Designing a minibinder against acylphosphatase

Our target is acylphosphatase from Lacticaseibacillus, with this sequence: MAEEALKIRVTGRVQGVGFRWSTKAVADQLHIRGDVANQADGSVIIHAVADHAAMTAFAQTIKQGPNKFVQVSTYEATPLASTPKYDGFAVVG

We start from this 80-residue minibinder: MTIEELRNELIKIKKKPRSTPEEKIRRLEGVLRKILESGFDLSATVTVYRAAIDDFKKRGPSPKEIQDLLGDLIFMLKNS

Predicted structure:
């Protein structure tokens, strides 16, 4: 199956509310490969690789907030110029 | 136990010098059990952190990964 690769930036109440670990749980369930990291400016960056159906489900979950403590104010996704190799989904920062 | 007491226990786990990742994982599992037993509306949270712990047990986490997991949970309980 053809895969998509995205860099996703989210802002809002997304740090210190279990967002990265909830995102990893969802990613593992959906077989999303990639990583997630907090940024110094308060945003969170996700790199995700998956087929279209899995990516669509993942994006919907992230936009809604993967747990009840998360409030996503903005969601920006851009295609990755190249598809990095990932072995699974990891919290890297 | 209160959320504050459980959060303070996590802080002690995180700060204990010379503890192994395995010891910190075992103590963290104990705190997650206490959270569930205390009746707080945190079962979904506990599920997420237990899944992370299960992954760590399979691949042997670094001290940094354990510190980051503990720090994130400590901060989340502050906002509960």
């Amino acid at each position: 199956m053809a895969e998509e690769a995205l860099k996703i930036r989210v802002t809002g109440r997304v740090q210190g509310v279990g967002f990265r670990w909830s995102t990893k749980a969802v990613a593992d369930q959906l077989h999303i490969r990639g990583d997630v990291a907090n940024q110094a400016d308060g945003s969170v960056i996700i790199h995700a690789v998956a087929d279209h159906a899995a990516m669509t489900a993942f994006a919907q979950t992230i936009k809604q907030g993967p747990n009840k403590f998360v409030q996503v104010s903005t969601y920006e996704a851009t295609p990755l110029a190249s598809t990095p190799k990932y072995d699974g989904f990891a919290v890297v920062g | 136990m209160t959320i504050e007491e459980l959060r303070n226990e996590l802080i002690k786990i995180k700060k204990k010098p010379r503890s192994t990742p395995e010891e910190k994982i075992r103590r963290l599992e104990g705190v997650l059990r206490k959270i569930l037993e205390s009746g707080f509306d945190l079962s979904a949270t506990v599920t997420v952190y237990r899944a992370a712990i299960d992954d760590f047990k399979k691949r042997g986490p670094s001290p940094k990964e354990i510190q980051d997991l503990l720090g994130d949970l400590i901060f989340m309980l502050k906002n509960s």

All the structures and changes in binding are computed predictions, and none has been confirmed by measurement.

The first step changes the binder's P to Y at position 63 and N to H at position 79. Both sit in helix 4, with no steady hold on the target. For this variant, predicted binding stays about level with the reference, our name for the best design so far. The new H79 rests against target F69, to no evident benefit, while Y63 finds no lasting partner. We keep the starting design.

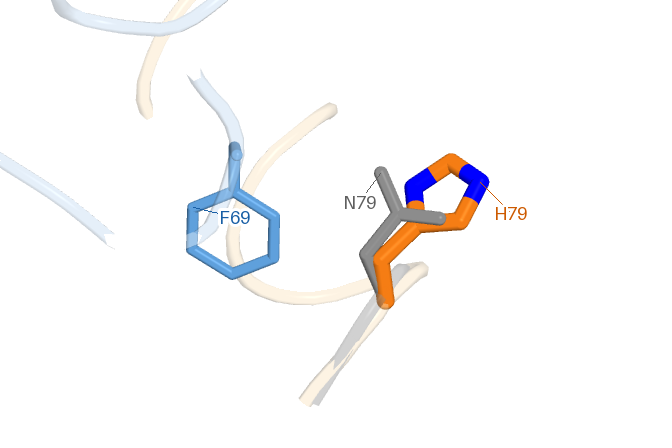
Here is N to H at position 79 beside target F69, with the old side chain gray, the new one orange and the target blue. Throughout, dashed lines are the polar contacts of just the one model drawn; the text goes by what most predictions agree on, which may be fewer bonds.

Next comes Y to R at position 49, in helix 3, where the tyrosine only grazes target G18 and W21. The variant behaves as a compromised binder in the prediction, and we drop it. It has no reliable placement, so we can only guess that a charge is unwelcome so near the tryptophan.

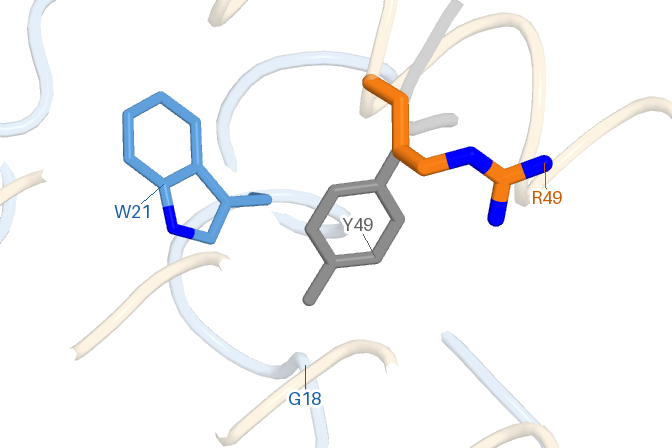
Y to R at position 49 is shown with target G18 and W21.

Also in helix 3, we try F to D at position 56, whose ring lies against target W21. Relative to the reference, this makes a poorer predicted binder. The new contacts are uncertain, but a small, charged aspartate is probably a poor substitute for a ring covering a tryptophan.

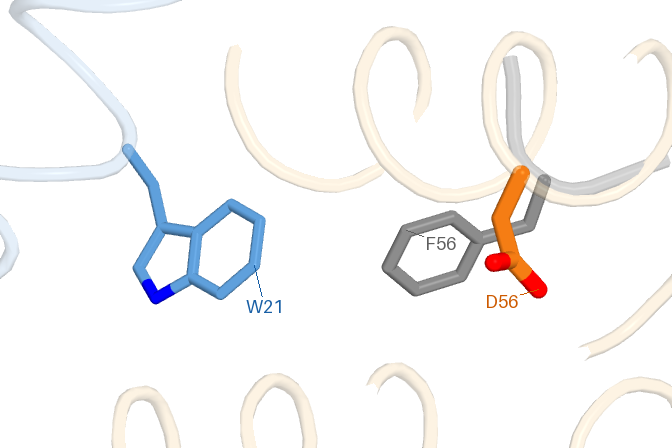
F to D at position 56 is overlaid on the reference pose beside target W21.

Now we pair D to E at position 68 with D to H at position 72, in helix 4. Both aspartates form salt bridges with target R20, and binder D72 also touches target W21. So here's the deal: the variant is predicted to bind worse. No dependable pose emerges. Disturbed pairing with R20 is a reasonable suspect, though we cannot separate the two substitutions.

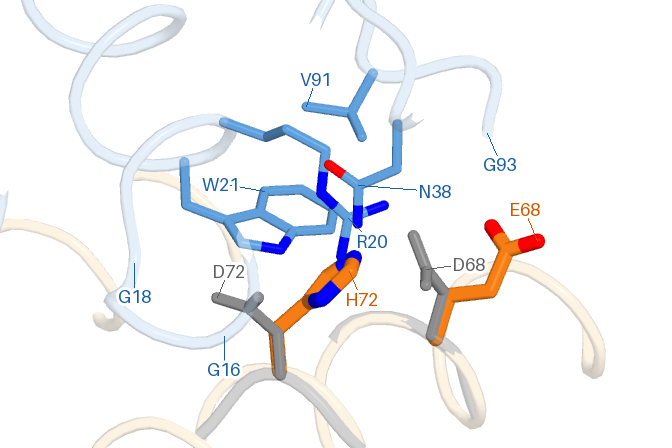
D to E at position 68 and D to H at position 72 are overlaid on the reference pose, with target G16, G18, R20 and W21 among the residues drawn.

In a binder loop, we change D to Y at position 41. This aspartate makes a salt bridge and a backbone hydrogen bond with target K68. Set against the reference, the variant underperforms in predicted binding. Its placement is unclear, but losing the charge that pairs with the lysine may be the cost.

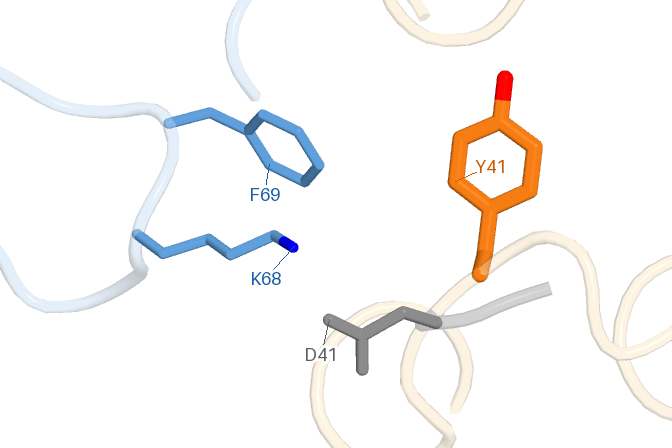
D to Y at position 41 appears with target K68 and F69.

Then we try D to I at position 72 alone, replacing the aspartate that meets target R20 and W21. With isoleucine in place, the binder is expected to bind worse. There is no trustworthy pose, though we know isoleucine cannot form a salt bridge.

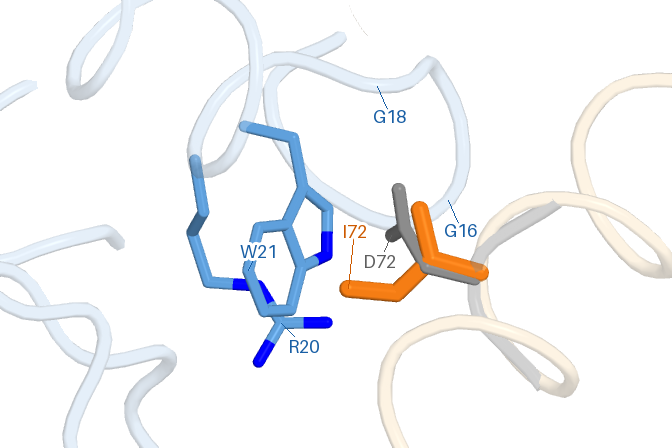
D to I at position 72 is overlaid on the reference pose with target G16, G18, R20 and W21.

What about D to M at position 72, a flexible side chain in place of that same partner of target R20 and W21? For this variant, the predicted strength of binding shrinks. The pose is again unresolved, and flexibility apparently does not make up for the charge.

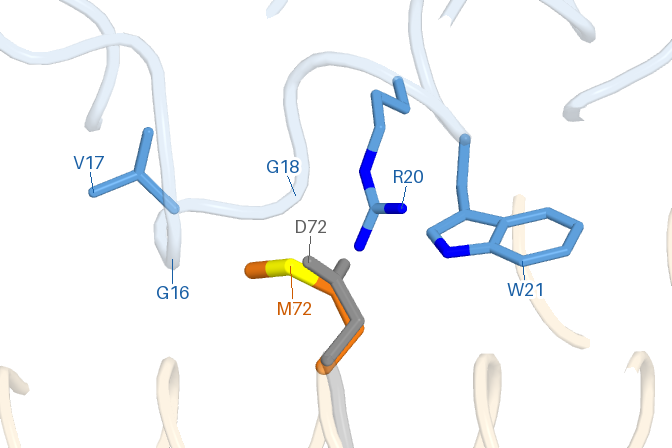
D to M at position 72 is overlaid on the reference pose near target G16, V17, G18, R20 and W21.

We also try D to Y at position 72, offering a ring where the aspartate meets target R20 and W21. This variant is modelled as a weaker binder, with no settled pose. Branched, flexible and aromatic replacements all fall short, which suggests that the carboxylate is what matters. Our reference is still the starting design.

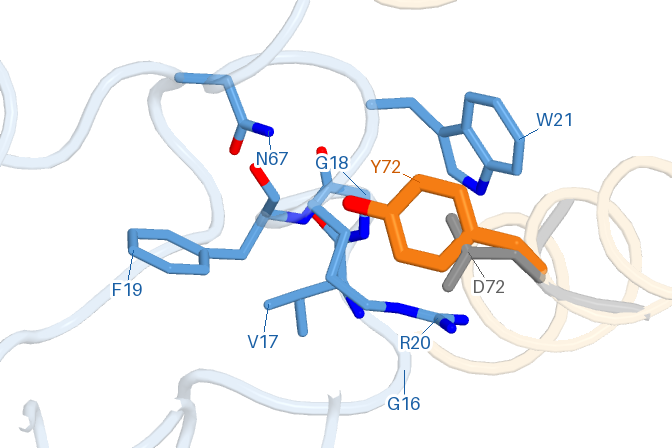
D to Y at position 72 is overlaid on the reference pose, with target residues including G18, F19, R20 and W21.

Back in helix 3, we change A to Y at position 51, where the alanine has no steady target contact. Relative to the reference, this makes a far better predicted binder. The tyrosine lies along K24, A25 and D28 of the target helix and hydrogen bonds to D28. Elsewhere, binder A44 picks up target F69, and binder V48 picks up target G18 and N67. The larger side chain probably reaches surface that alanine could not, with a hydroxyl suited to the acidic neighbor. This becomes the reference.

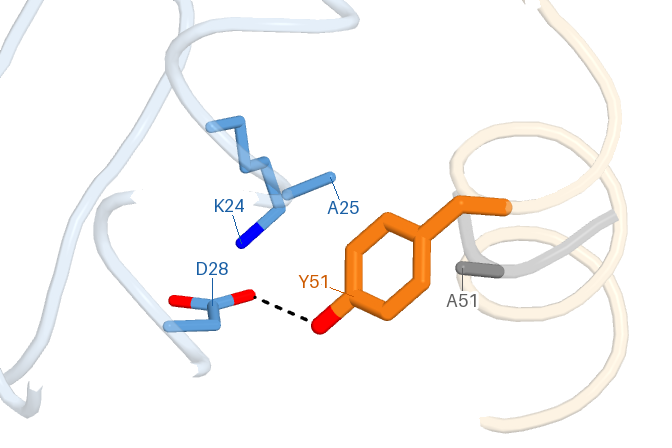
A to Y at position 51 is shown with target K24, A25 and D28.

Over in helix 1, we change the binder's I to E at position 13, a residue with no regular contact with the target. Here's how it goes: predicted binding is far worse, and no reliable pose is found. Interface contacts don't explain this; perhaps the charge unsettles the binder's own fold.

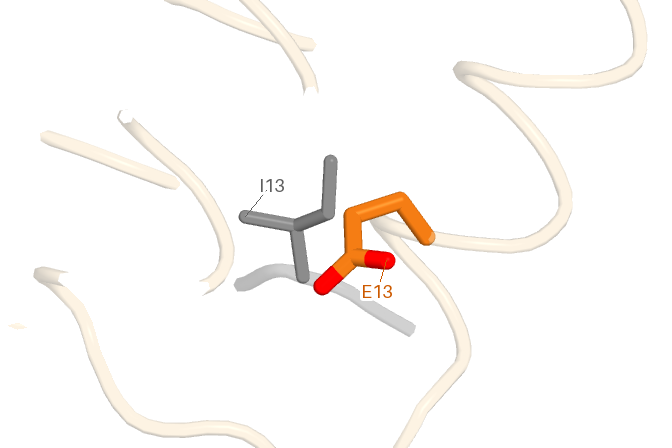
I to E at position 13 is shown, with no target residue near enough to draw.

Next is Y to L at position 49. In the current reference, this tyrosine presses on target G18 and W21 and hydrogen bonds to the G18 backbone. In predicted binding, the variant outperforms the reference. The leucine itself makes no steady target contact, but the pose shifts. Binder V48 leaves target G18, N67 and F69 for W21, binder D55 also meets W21, and binder D72 settles against target G18. A compact, uncharged residue may allow better seating, which the long, charged arginine did not offer in the starting design. We carry leucine forward.

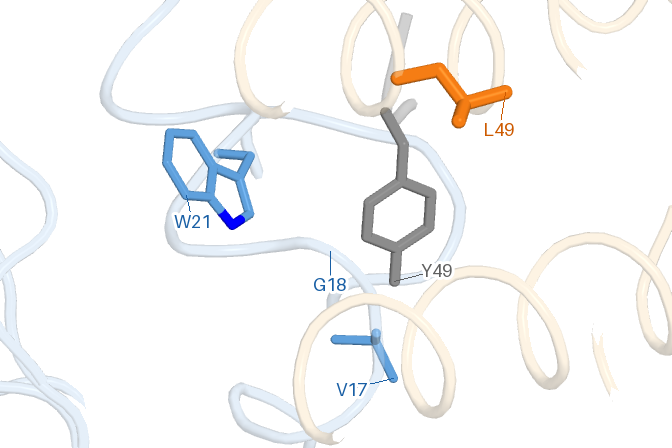
Y to L at position 49 appears with target V17, G18 and W21.

Now we combine R to L at position 7 with F to Y at position 75. Binder R7, in helix 1, has no steady target partner, while F75, in helix 4, leans on target V17 and F69. With both in place, the binder is expected to bind better. Y75 keeps the ring's contacts and adds a hydrogen bond to target R13, and L7 stays out of the interface. The hydroxyl is a tempting explanation, but neither substitution is tested alone. Both join the reference.

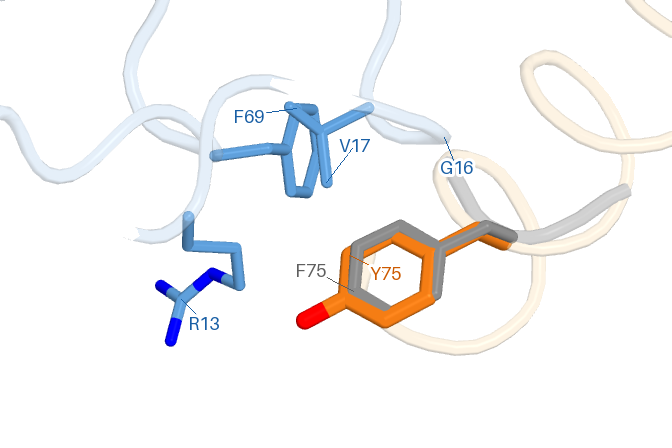
F to Y at position 75 is shown with target R13, G16, V17 and F69.

We then try F to V at position 56, where the ring still sits against target W21. For this variant, the computed strength of binding shrinks sharply. Valine hardly reaches the tryptophan. Taken with the aspartate result, this suggests that the position needs size as well as nonpolar character. Phenylalanine stays.

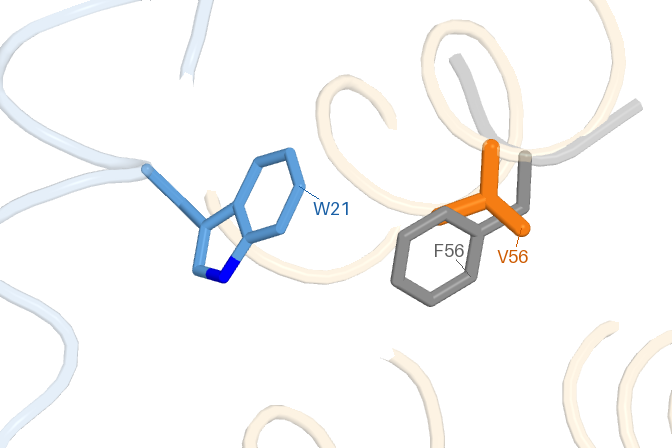
F to V at position 56 appears beside target W21.

We revisit N to H at position 79, this time alone, and with the asparagine now touching target F69. The variant behaves as roughly the reference's equal in the prediction. Histidine touches the same ring, so either side chain seems to serve, and we keep asparagine.

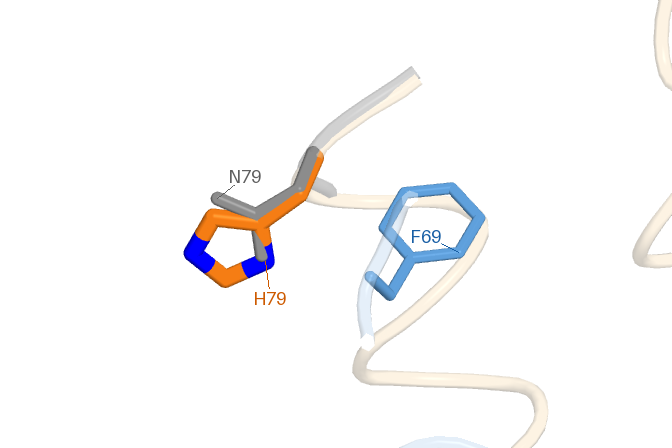
N to H at position 79 is shown beside target F69.

In helix 3, we change V to G at position 48, another neighbor of target W21. Relative to the reference, this makes a far poorer predicted binder. Glycine only brushes W21, and binder F56 loses its contact there too. Binder L69 gains contact with W21 and binder Y51 hydrogen bonds to target D28, but these do not compensate. Glycine probably leaves a gap and may loosen the helix.

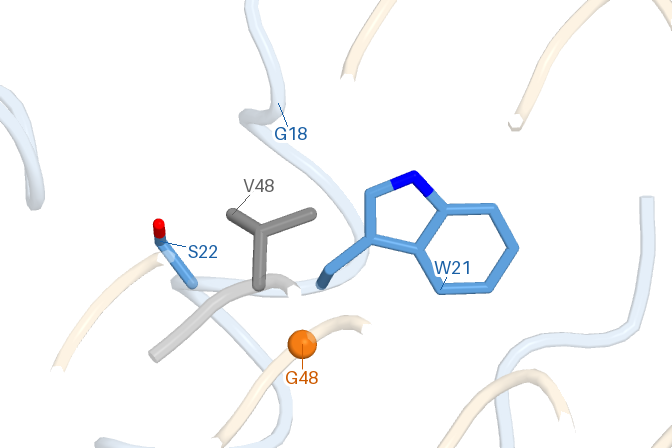
V to G at position 48 appears with target G18, W21 and S22.

Now take Y to V at position 75, where the tyrosine hydrogen bonds to target R13 and covers target V17 and F69. Here's the story with this one: it is predicted to bind far worse. Valine trades those contacts for target G16, and binder D72 loses its hydrogen bond to the target G18 backbone. Binder D55 leaves target W21 for a salt bridge with target K24, while binder L69 meets W21. Valine seems too short to do the ring's job, so tyrosine stays.

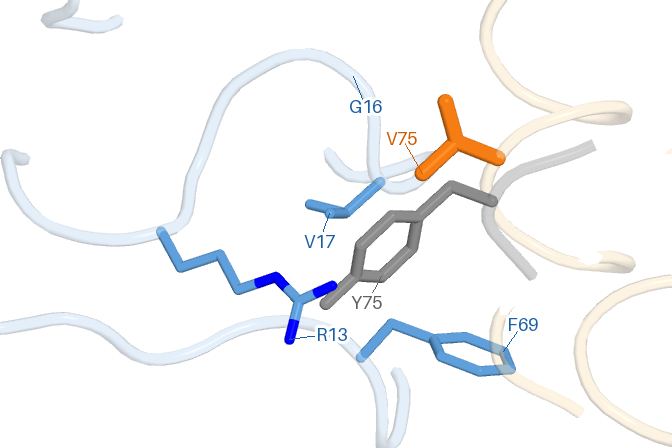
Y to V at position 75 is shown with target R13, G16, V17 and F69.

The best design overall carries R to L at position 7, Y to L at position 49, A to Y at position 51 and F to Y at position 75. It is predicted to bind far better than the start, with a confidently modelled interface.

Here is its sequence: MTIEELLNELIKIKKKPRSTPEEKIRRLEGVLRKILESGFDLSATVTVLRYAIDDFKKRGPSPKEIQDLLGDLIYMLKNS

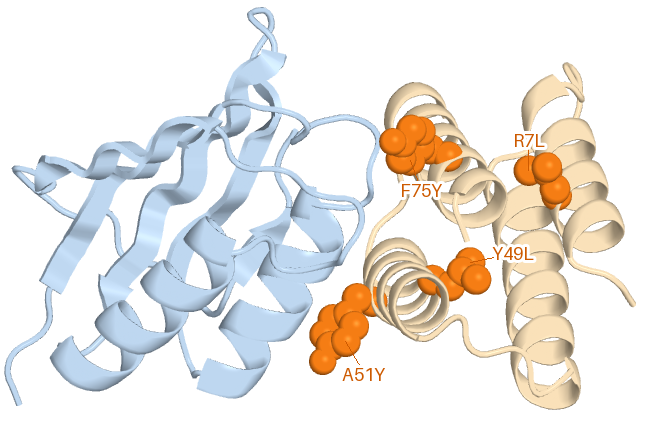
The whole final complex has the target in pale blue and the binder in pale orange, with side chains that differ from the start as orange spheres.

So what does this target want? The predictions favor surrounding target W21 with binder V48, A52, D55 and F56, keeping a nonpolar side chain at 48 and a large ring at 56. They favor tyrosine at binder position 51, reaching target K24, A25 and D28, and leucine over tyrosine at 49. From helix 4, they favor aspartate at 72, pairing with target R20 and the G18 backbone, and tyrosine at 75, which reaches target R13 and joins binder M76 over target V17 and F69. Binder position 79 accepts asparagine or histidine.

The predictions argue against shrinking binder positions 48, 56 or 75, removing the acid at 72, or placing arginine at 49. Tyrosine at 41 is also disfavored, at least in the starting design, and so is glutamate at binder position 13, even though it lies away from the interface.